Designing an antibody Fv against an ArpU family regulator

The target is an ArpU family transcriptional regulator, or possibly one domain of it.

Target sequence: MVNLGLFPEIDEVETRKAVSKFLTKDLERLLLMSGHDLLDLKSPQLSQAPGHSNGKNHAEASIIRGLNAEAMVKAVADTIAHCSENSQKVLLGLFIYQKSWYEVQKTLFCEHNKLGYTRQKALYDFADSFDYWQRVNRCEPIIDLHRYK

Starting Fv: VH: DVQLQESGPSLVKPSQTLSLTCSVTGDTYDIPFWSWIRKFPGNRLEYMGYVEMRGHTHYNPSLKSRISITRDTSKNQYYLDLNSVTTEDTATYYCANGSLDYWGQGTLVTVSA VL: DIVLTQSPATLSVTPGNSVSLSCRASQSISDSLHWYQQKSHESPRLLIKYASESESGIPSRFRGRGRGTRFRLSINSVETEDFGMYFCQQSYSSVLTFGGGTKLEIK

Predicted complex (target, then binder):
Amino acid sequence: MVNLGLFPEIDEVETRKAVSKFLTKDLERLLLMSGHDLLDLKSPQLSQAPGHSNGKNHAEASIIRGLNAEAMVKAVADTIAHCSENSQKVLLGLFIYQKSWYEVQKTLFCEHNKLGYTRQKALYDFADSFDYWQRVNRCEPIIDLHRYK
Amino acid sequence: DVQLQESGPSLVKPSQTLSLTCSVTGDTYDIPFWSWIRKFPGNRLEYMGYVEMRGHTHYNPSLKSRISITRDTSKNQYYLDLNSVTTEDTATYYCANGSLDYWGQGTLVTVSA
Amino acid sequence: DIVLTQSPATLSVTPGNSVSLSCRASQSISDSLHWYQQKSHESPRLLIKYASESESGIPSRFRGRGRGTRFRLSINSVETEDFGMYFCQQSYSSVLTFGGGTKLEIK
């Protein structure tokens, strides 16, 4: 994208690092806080089944954080479900199902290094579309995973 | 950004296990796995295998009975163990990322009695 | 395993002249062929990925081409800093392999 000085220039590498960290560490925390697990993300999430209660014995702010975490988990699921077919397979395979590189290669029918570039694209595309799905799920706050130069 | 450094003994006796450490600095979340490669005297390169952040491995079949690649993600360290070495395992050992565009500086390991 | 055969083993050239290095694969590997430079006492450096894509920061005098089983690396107007070893490497198979190398040396 040509930067005409109208938009902050995105740092693609740092954005991918942020998305990767979010999908590995932050997502684990969000699942715990909302009472969901990774299995809730393995298929298109079409039902609004409530998660387990968490944050008992805490103040009203703890309950609000649990509800916000659930909205964020749903936003993650929606973002993945609406990525391109290849991006969805990569995000589900490597980050949600936690399959090996070799297993995901077979699913995508792609060679060793090509999966690396597909992963990079999937992470970047996740960041691009994640804002919309957070808004659809009424997440608060809205998290921007882009990093800027 | 990401920097790799190999470390370990420079001399190993035959029949022992060669053990090396790859220390990685920088944020590694954009790098899905880490490889070991070795260069023999005479400039022949051999891909040895890789380990993923989650612990999955894939090894060169020629080494499968002798090689183990592991990691400690809390330390950003990746380890190579090569069992039952012979003088034919004398080489410069490199760690690298999975697409082989970031390489360590390499460490020479000599196997001799 | 996919065998990569590089030729010539040694290539002597006067700086300023152009050269071409060959890499042949024992089976079709599509465009999954990459070129590395290794100078004495340095780590390998990626020059060209996927047969013809220049890595960031690589001088334009390095150009790759090929597909299938036959690949070439061209260096236009060789500079003194270009002398060293050149390796091809394939990523088509899960068992990654390297060619035997071509030594580029001053004539």

The site is largely helical, with a basic stretch around Arg16 and Lys17, the aromatic Trp101, and a polar patch from Glu111 to Tyr117. Binder residues are marked HC (heavy chain) or LC (light chain), and all others belong to the target. Numbering is sequential along each chain, without an antibody scheme. All structures and rankings are computed, and none has been checked by experiment.

Round 1. LC S93T, in CDR-L3, leaves the ranking about level. Serine has no steady contact and threonine only grazes His112, so the extra methyl group seems to add little. The starting Fv remains the working design.

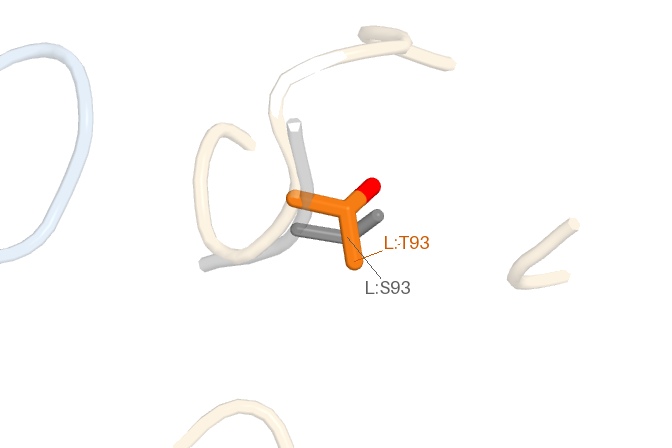
LC S93T, with no target residue near enough to draw; close-ups show old side chains in gray, new ones in orange and target residues in blue. The close-ups each come from a single predicted structure, whose polar contacts are dashed; the description keeps to bonds found in a majority of the models.

Round 2. With LC Y50N in CDR-L2, the design ranks higher. Tyrosine lies against Glu111, Asn113, Lys114 and Tyr117, hydrogen-bonding to Glu111 and the Lys114 backbone. Asparagine instead bonds to Asn113 and Tyr117, and LC Ser91 switches its bonding from Glu111 to Asn113. The compact amide probably lets this polar network settle around Asn113. The change is kept.

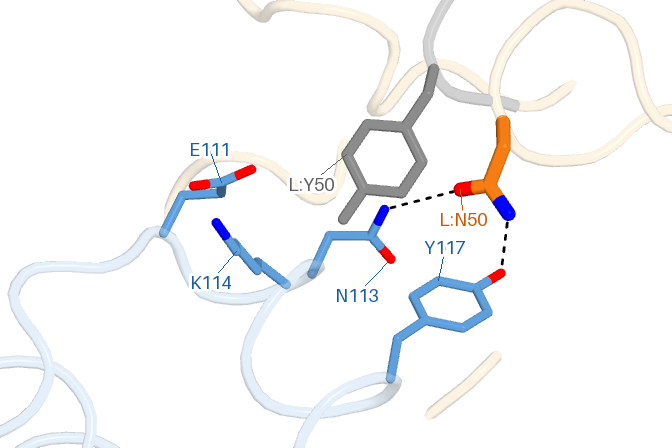
LC Y50N with Glu111, Asn113, Lys114 and Tyr117.

Round 3. HC F33L in CDR-H1 and LC L96Y in CDR-L3 together rank higher. HC Leu33 keeps the phenylalanine's contact with Trp101 but gives up His112, while LC Tyr96 adds a hydrogen bond to the packing leucine had on His112. A ring with a hydroxyl plausibly suits histidine, though neither change is tested alone. Both enter the working design.

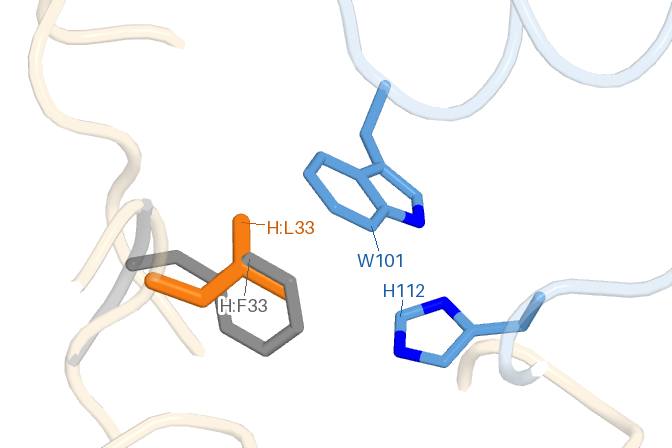
HC F33L with Trp101 and His112.

Round 4. Reverting with LC N50Y ranks lower. Tyrosine regains Glu111 and Lys114 but lacks asparagine's hydrogen bonds to Asn113 and Tyr117, and LC Ser32 loses Asn113 too. This supports the reading of round 2, and asparagine stays.

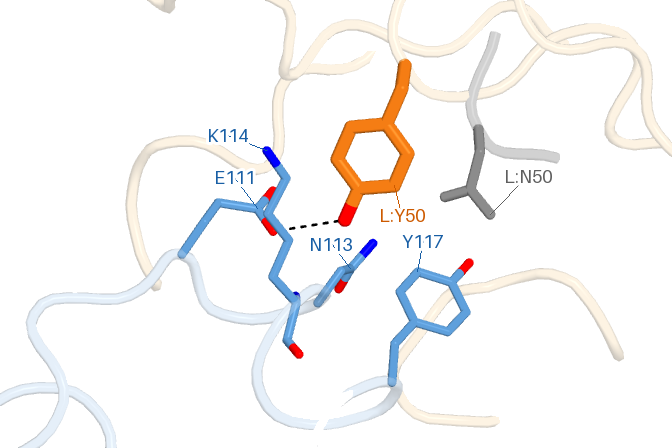
LC N50Y with Glu111, Asn113, Lys114 and Tyr117.

Round 5. The pair HC Y29P and LC S93N ranks far lower. In CDR-H1, tyrosine rests on Lys17, Ser20 and Lys21, with a backbone hydrogen bond to Ser20. Proline, which has no backbone NH, merely brushes Val13 and Lys17, and HC Asp30 loses its salt bridge to Arg16. LC position 93 skims His112 either way, so proline is the likelier cause.

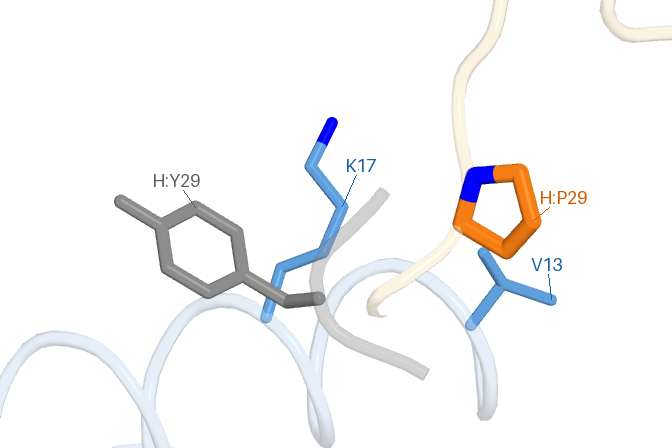
HC Y29P with Val13 and Lys17, the old binder overlaid on the new pose.

Round 6. LC S30L with LC D31L, both in CDR-L1, also ranks lower. Position 30 hardly reaches Glu111 as either residue, but Asp31 has a salt bridge to Lys114 that leucine replaces with no steady contact. Two greasy side chains probably fit this charged edge poorly, although their effects cannot be separated.

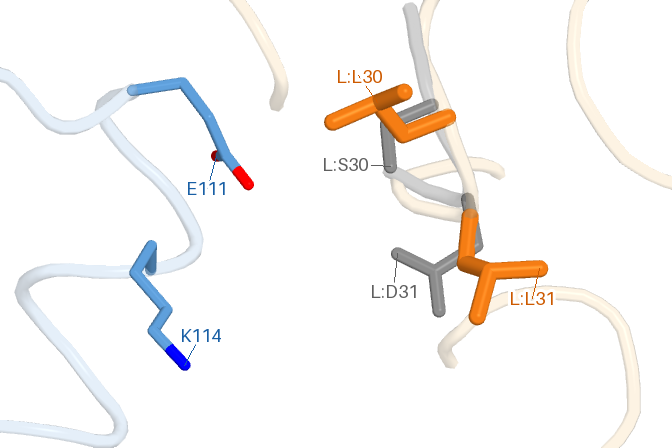
LC S30L and LC D31L with Glu111 and Lys114.

Round 7. HC R54F, in CDR-H2, ranks higher. Both side chains pack against Thr24 and Gln98. Arginine's hydrogen bond to the Phe95 backbone goes, while HC His56 gains contact with Lys99. A neutral ring may cover this spot better than a positive charge does on a lysine-rich surface. The working design takes the phenylalanine.

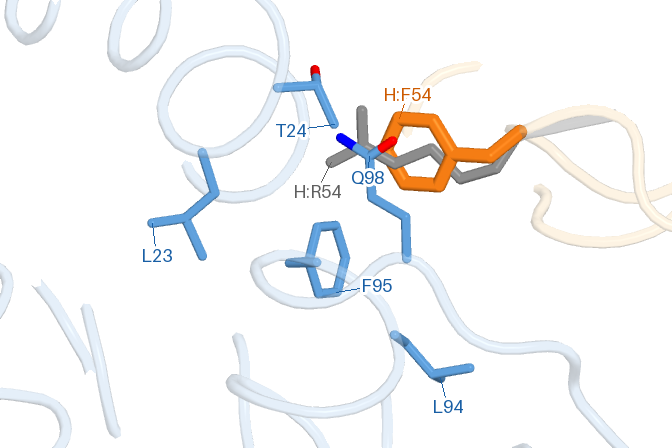
HC R54F with Leu23, Thr24, Leu94, Phe95 and Gln98.

Round 8. The design ranks lower with LC S91Y in CDR-L3. Serine holds Asn113 through a backbone-to-backbone hydrogen bond and a second hydrogen bond, whereas tyrosine only leans on it. LC Asn50 also loses its bond to Asn113, suggesting that the ring crowds the network.

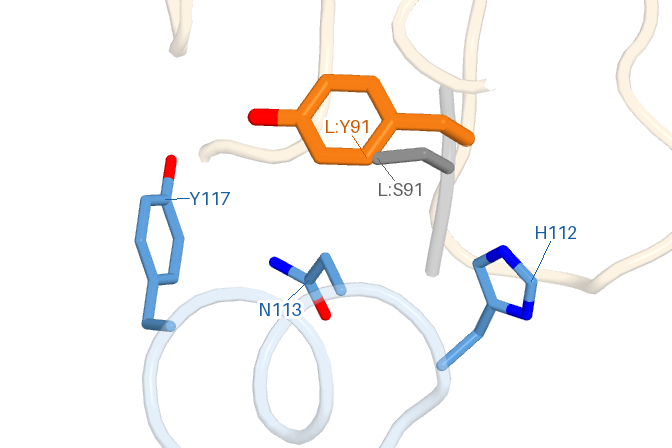
LC S91Y with His112, Asn113 and Tyr117.

Round 9. HC Y29H makes no real difference to the ranking. Histidine no longer packs on Ser20 but retains the backbone bond to it, along with the contacts to Lys17 and Lys21. A smaller ring apparently suffices, though the working design keeps tyrosine.

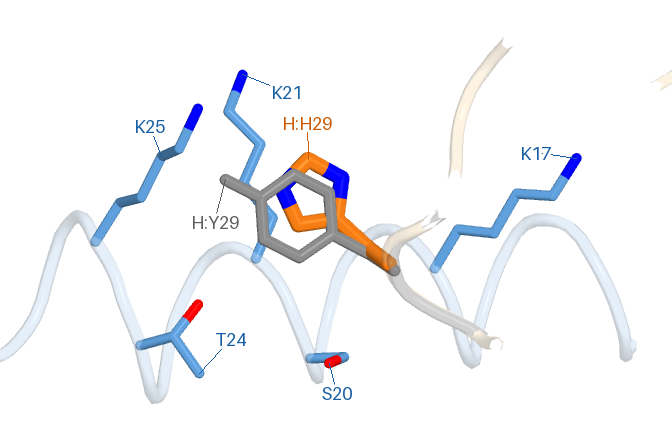
HC Y29H with Lys17, Ser20, Lys21, Thr24 and Lys25.

Round 10. HC Y50L, in CDR-H2, ranks about the same and is not adopted. Tyrosine sits against His112, which leucine scarcely reaches, so this contact seems to contribute little.

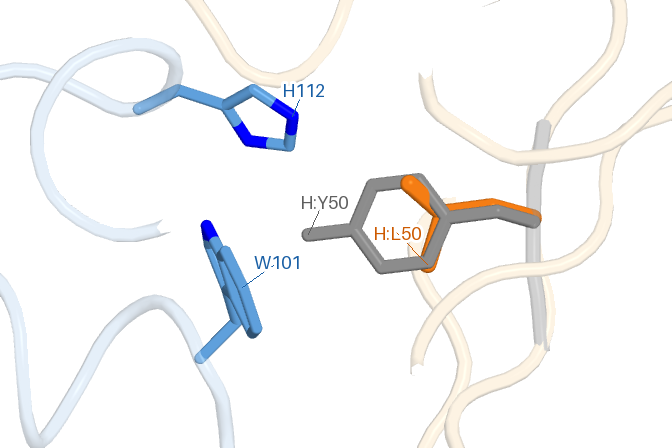
HC Y50L with Trp101 and His112.

Round 11. Combining HC Y29Q and HC Y50D ranks far lower. Glutamine preserves most of tyrosine's contacts and adds a bond to the Lys21 backbone. Aspartate trades packing on His112 for a hydrogen bond to Tyr102, and CDR-L3 loses bonds to His112 and Gln105. A charge at HC position 50 may unsettle that loop, but the missing ring at 29 could also matter.

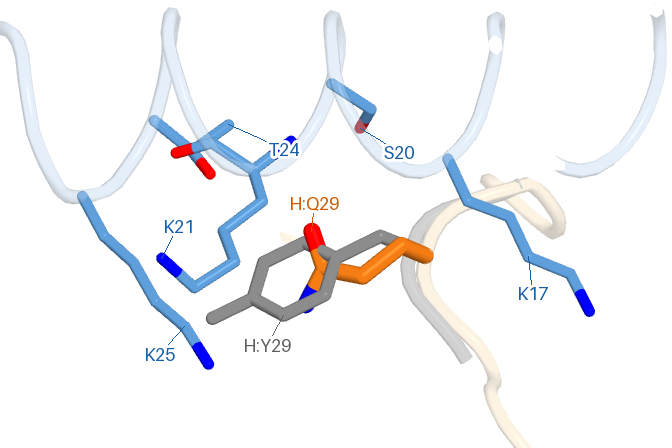
HC Y29Q with Lys17, Ser20, Lys21, Thr24 and Lys25.

Round 12. HC E52A, in CDR-H2, ranks far lower. Glutamate lies against Ser100 and Trp101 and hydrogen-bonds to the Trp101 backbone, while alanine makes no lasting contact. LC Ser32 and LC Asn50 also lose their bonds to Asn113, so the carboxylate appears to anchor the whole pose.

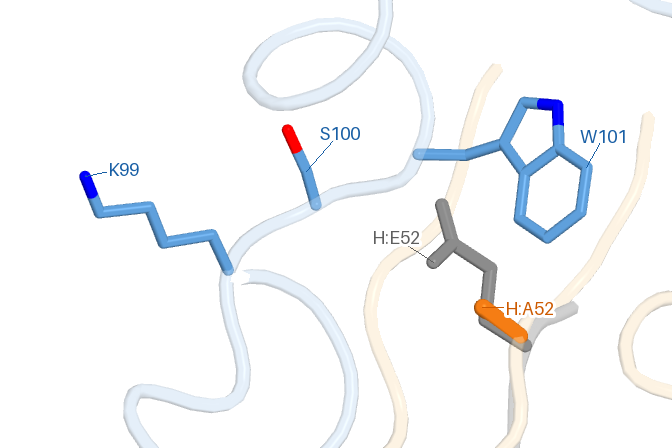
HC E52A with Lys99, Ser100 and Trp101.

Round 13. With HC Y50W, the design ranks lower. Tryptophan adds Trp101 to tyrosine's His112 contact, but LC Ser32 and LC Ser91 each lose a hydrogen bond to Asn113. Since leucine is tolerated here, the extra bulk probably displaces the light chain.

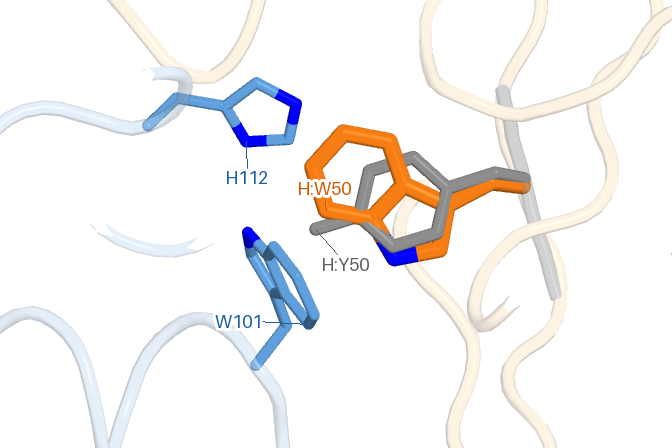
HC Y50W with Trp101 and His112.

Round 14. HC M53G in CDR-H2, paired with LC S93P, ranks far lower. Methionine lightly touches Ser20, Thr24, Phe95 and Arg119, and serine grazes His112; neither replacement has a steady contact. HC Phe54 also leaves Thr24. Such light contacts hardly explain the drop, and either glycine's flexibility or proline's rigidity may distort a loop.

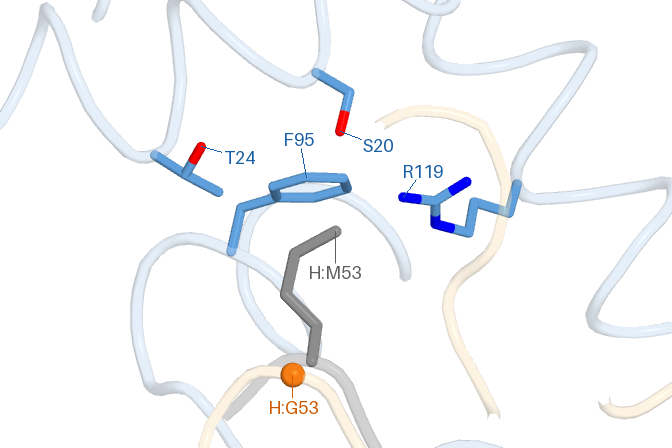
HC M53G with Ser20, Thr24, Phe95 and Arg119.

Round 15. HC P32F in CDR-H1, again with LC S93P, ranks far lower. Phenylalanine keeps proline's packing on Trp101 and Arg119 and adds Leu94, while LC Pro93 brushes Gln105 instead of His112. LC Ser32 loses Asn113. The ring may be too large, but LC S93P, shared with round 14, could account for both results.

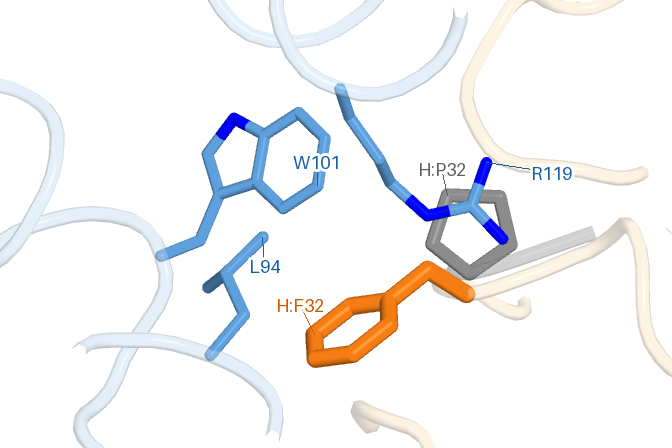
HC P32F with Leu94, Trp101 and Arg119.

Round 16. After LC Y92H in CDR-L3, the ranking is essentially unchanged. Both rings pack on Glu111, and the backbone-to-backbone bond with His112 survives, which probably explains the tolerance. Tyrosine is retained.

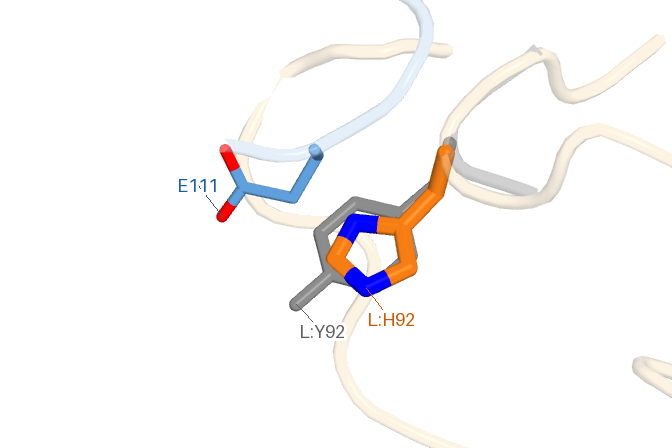
LC Y92H with Glu111.

The best design overall is the working design from round 7, carrying HC F33L, HC R54F, LC Y50N and LC L96Y. It ranks far higher than the start, and its interface is predicted with confidence.

Final Fv: VH: DVQLQESGPSLVKPSQTLSLTCSVTGDTYDIPLWSWIRKFPGNRLEYMGYVEMFGHTHYNPSLKSRISITRDTSKNQYYLDLNSVTTEDTATYYCANGSLDYWGQGTLVTVSA VL: DIVLTQSPATLSVTPGNSVSLSCRASQSISDSLHWYQQKSHESPRLLIKNASESESGIPSRFRGRGRGTRFRLSINSVETEDFGMYFCQQSYSSVYTFGGGTKLEIK

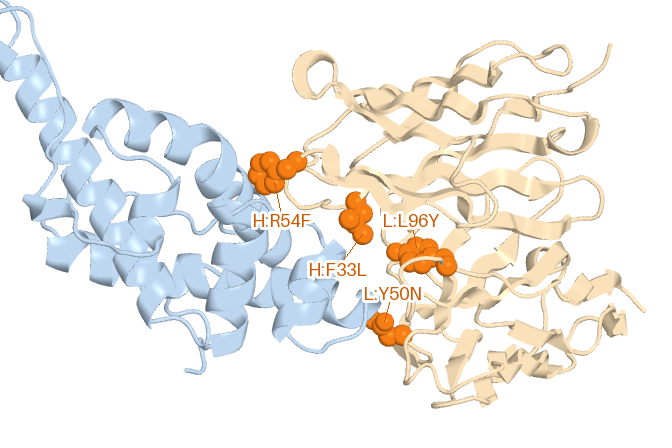
The final complex, with the target in pale blue, the binder in pale orange and side chains that differ from the start as orange spheres.

The predictions favor a binder that grips both Trp101 and Asn113. On the heavy chain, they favor HC Glu52 bonding to the Trp101 backbone, with HC Pro32 and HC Leu33 packed on that residue, and phenylalanine over arginine at HC position 54. Tyrosine or histidine serves at HC position 29 along the Lys17 to Lys21 helix, beside HC Asp30 paired with Arg16. On the light chain, small polar residues (LC Ser32, LC Asn50 and LC Ser91) surround Asn113, while LC Tyr96 bonds to His112.

The changes to avoid are tyrosine at LC position 50 or 91, tryptophan at HC position 50 and alanine at HC position 52. Paired changes also warn, less certainly, against proline at HC position 29 or LC position 93, aspartate at HC position 50 and leucines at LC positions 30 and 31. Extra packing is not expected to strengthen binding here when it costs the hydrogen bonds around Asn113.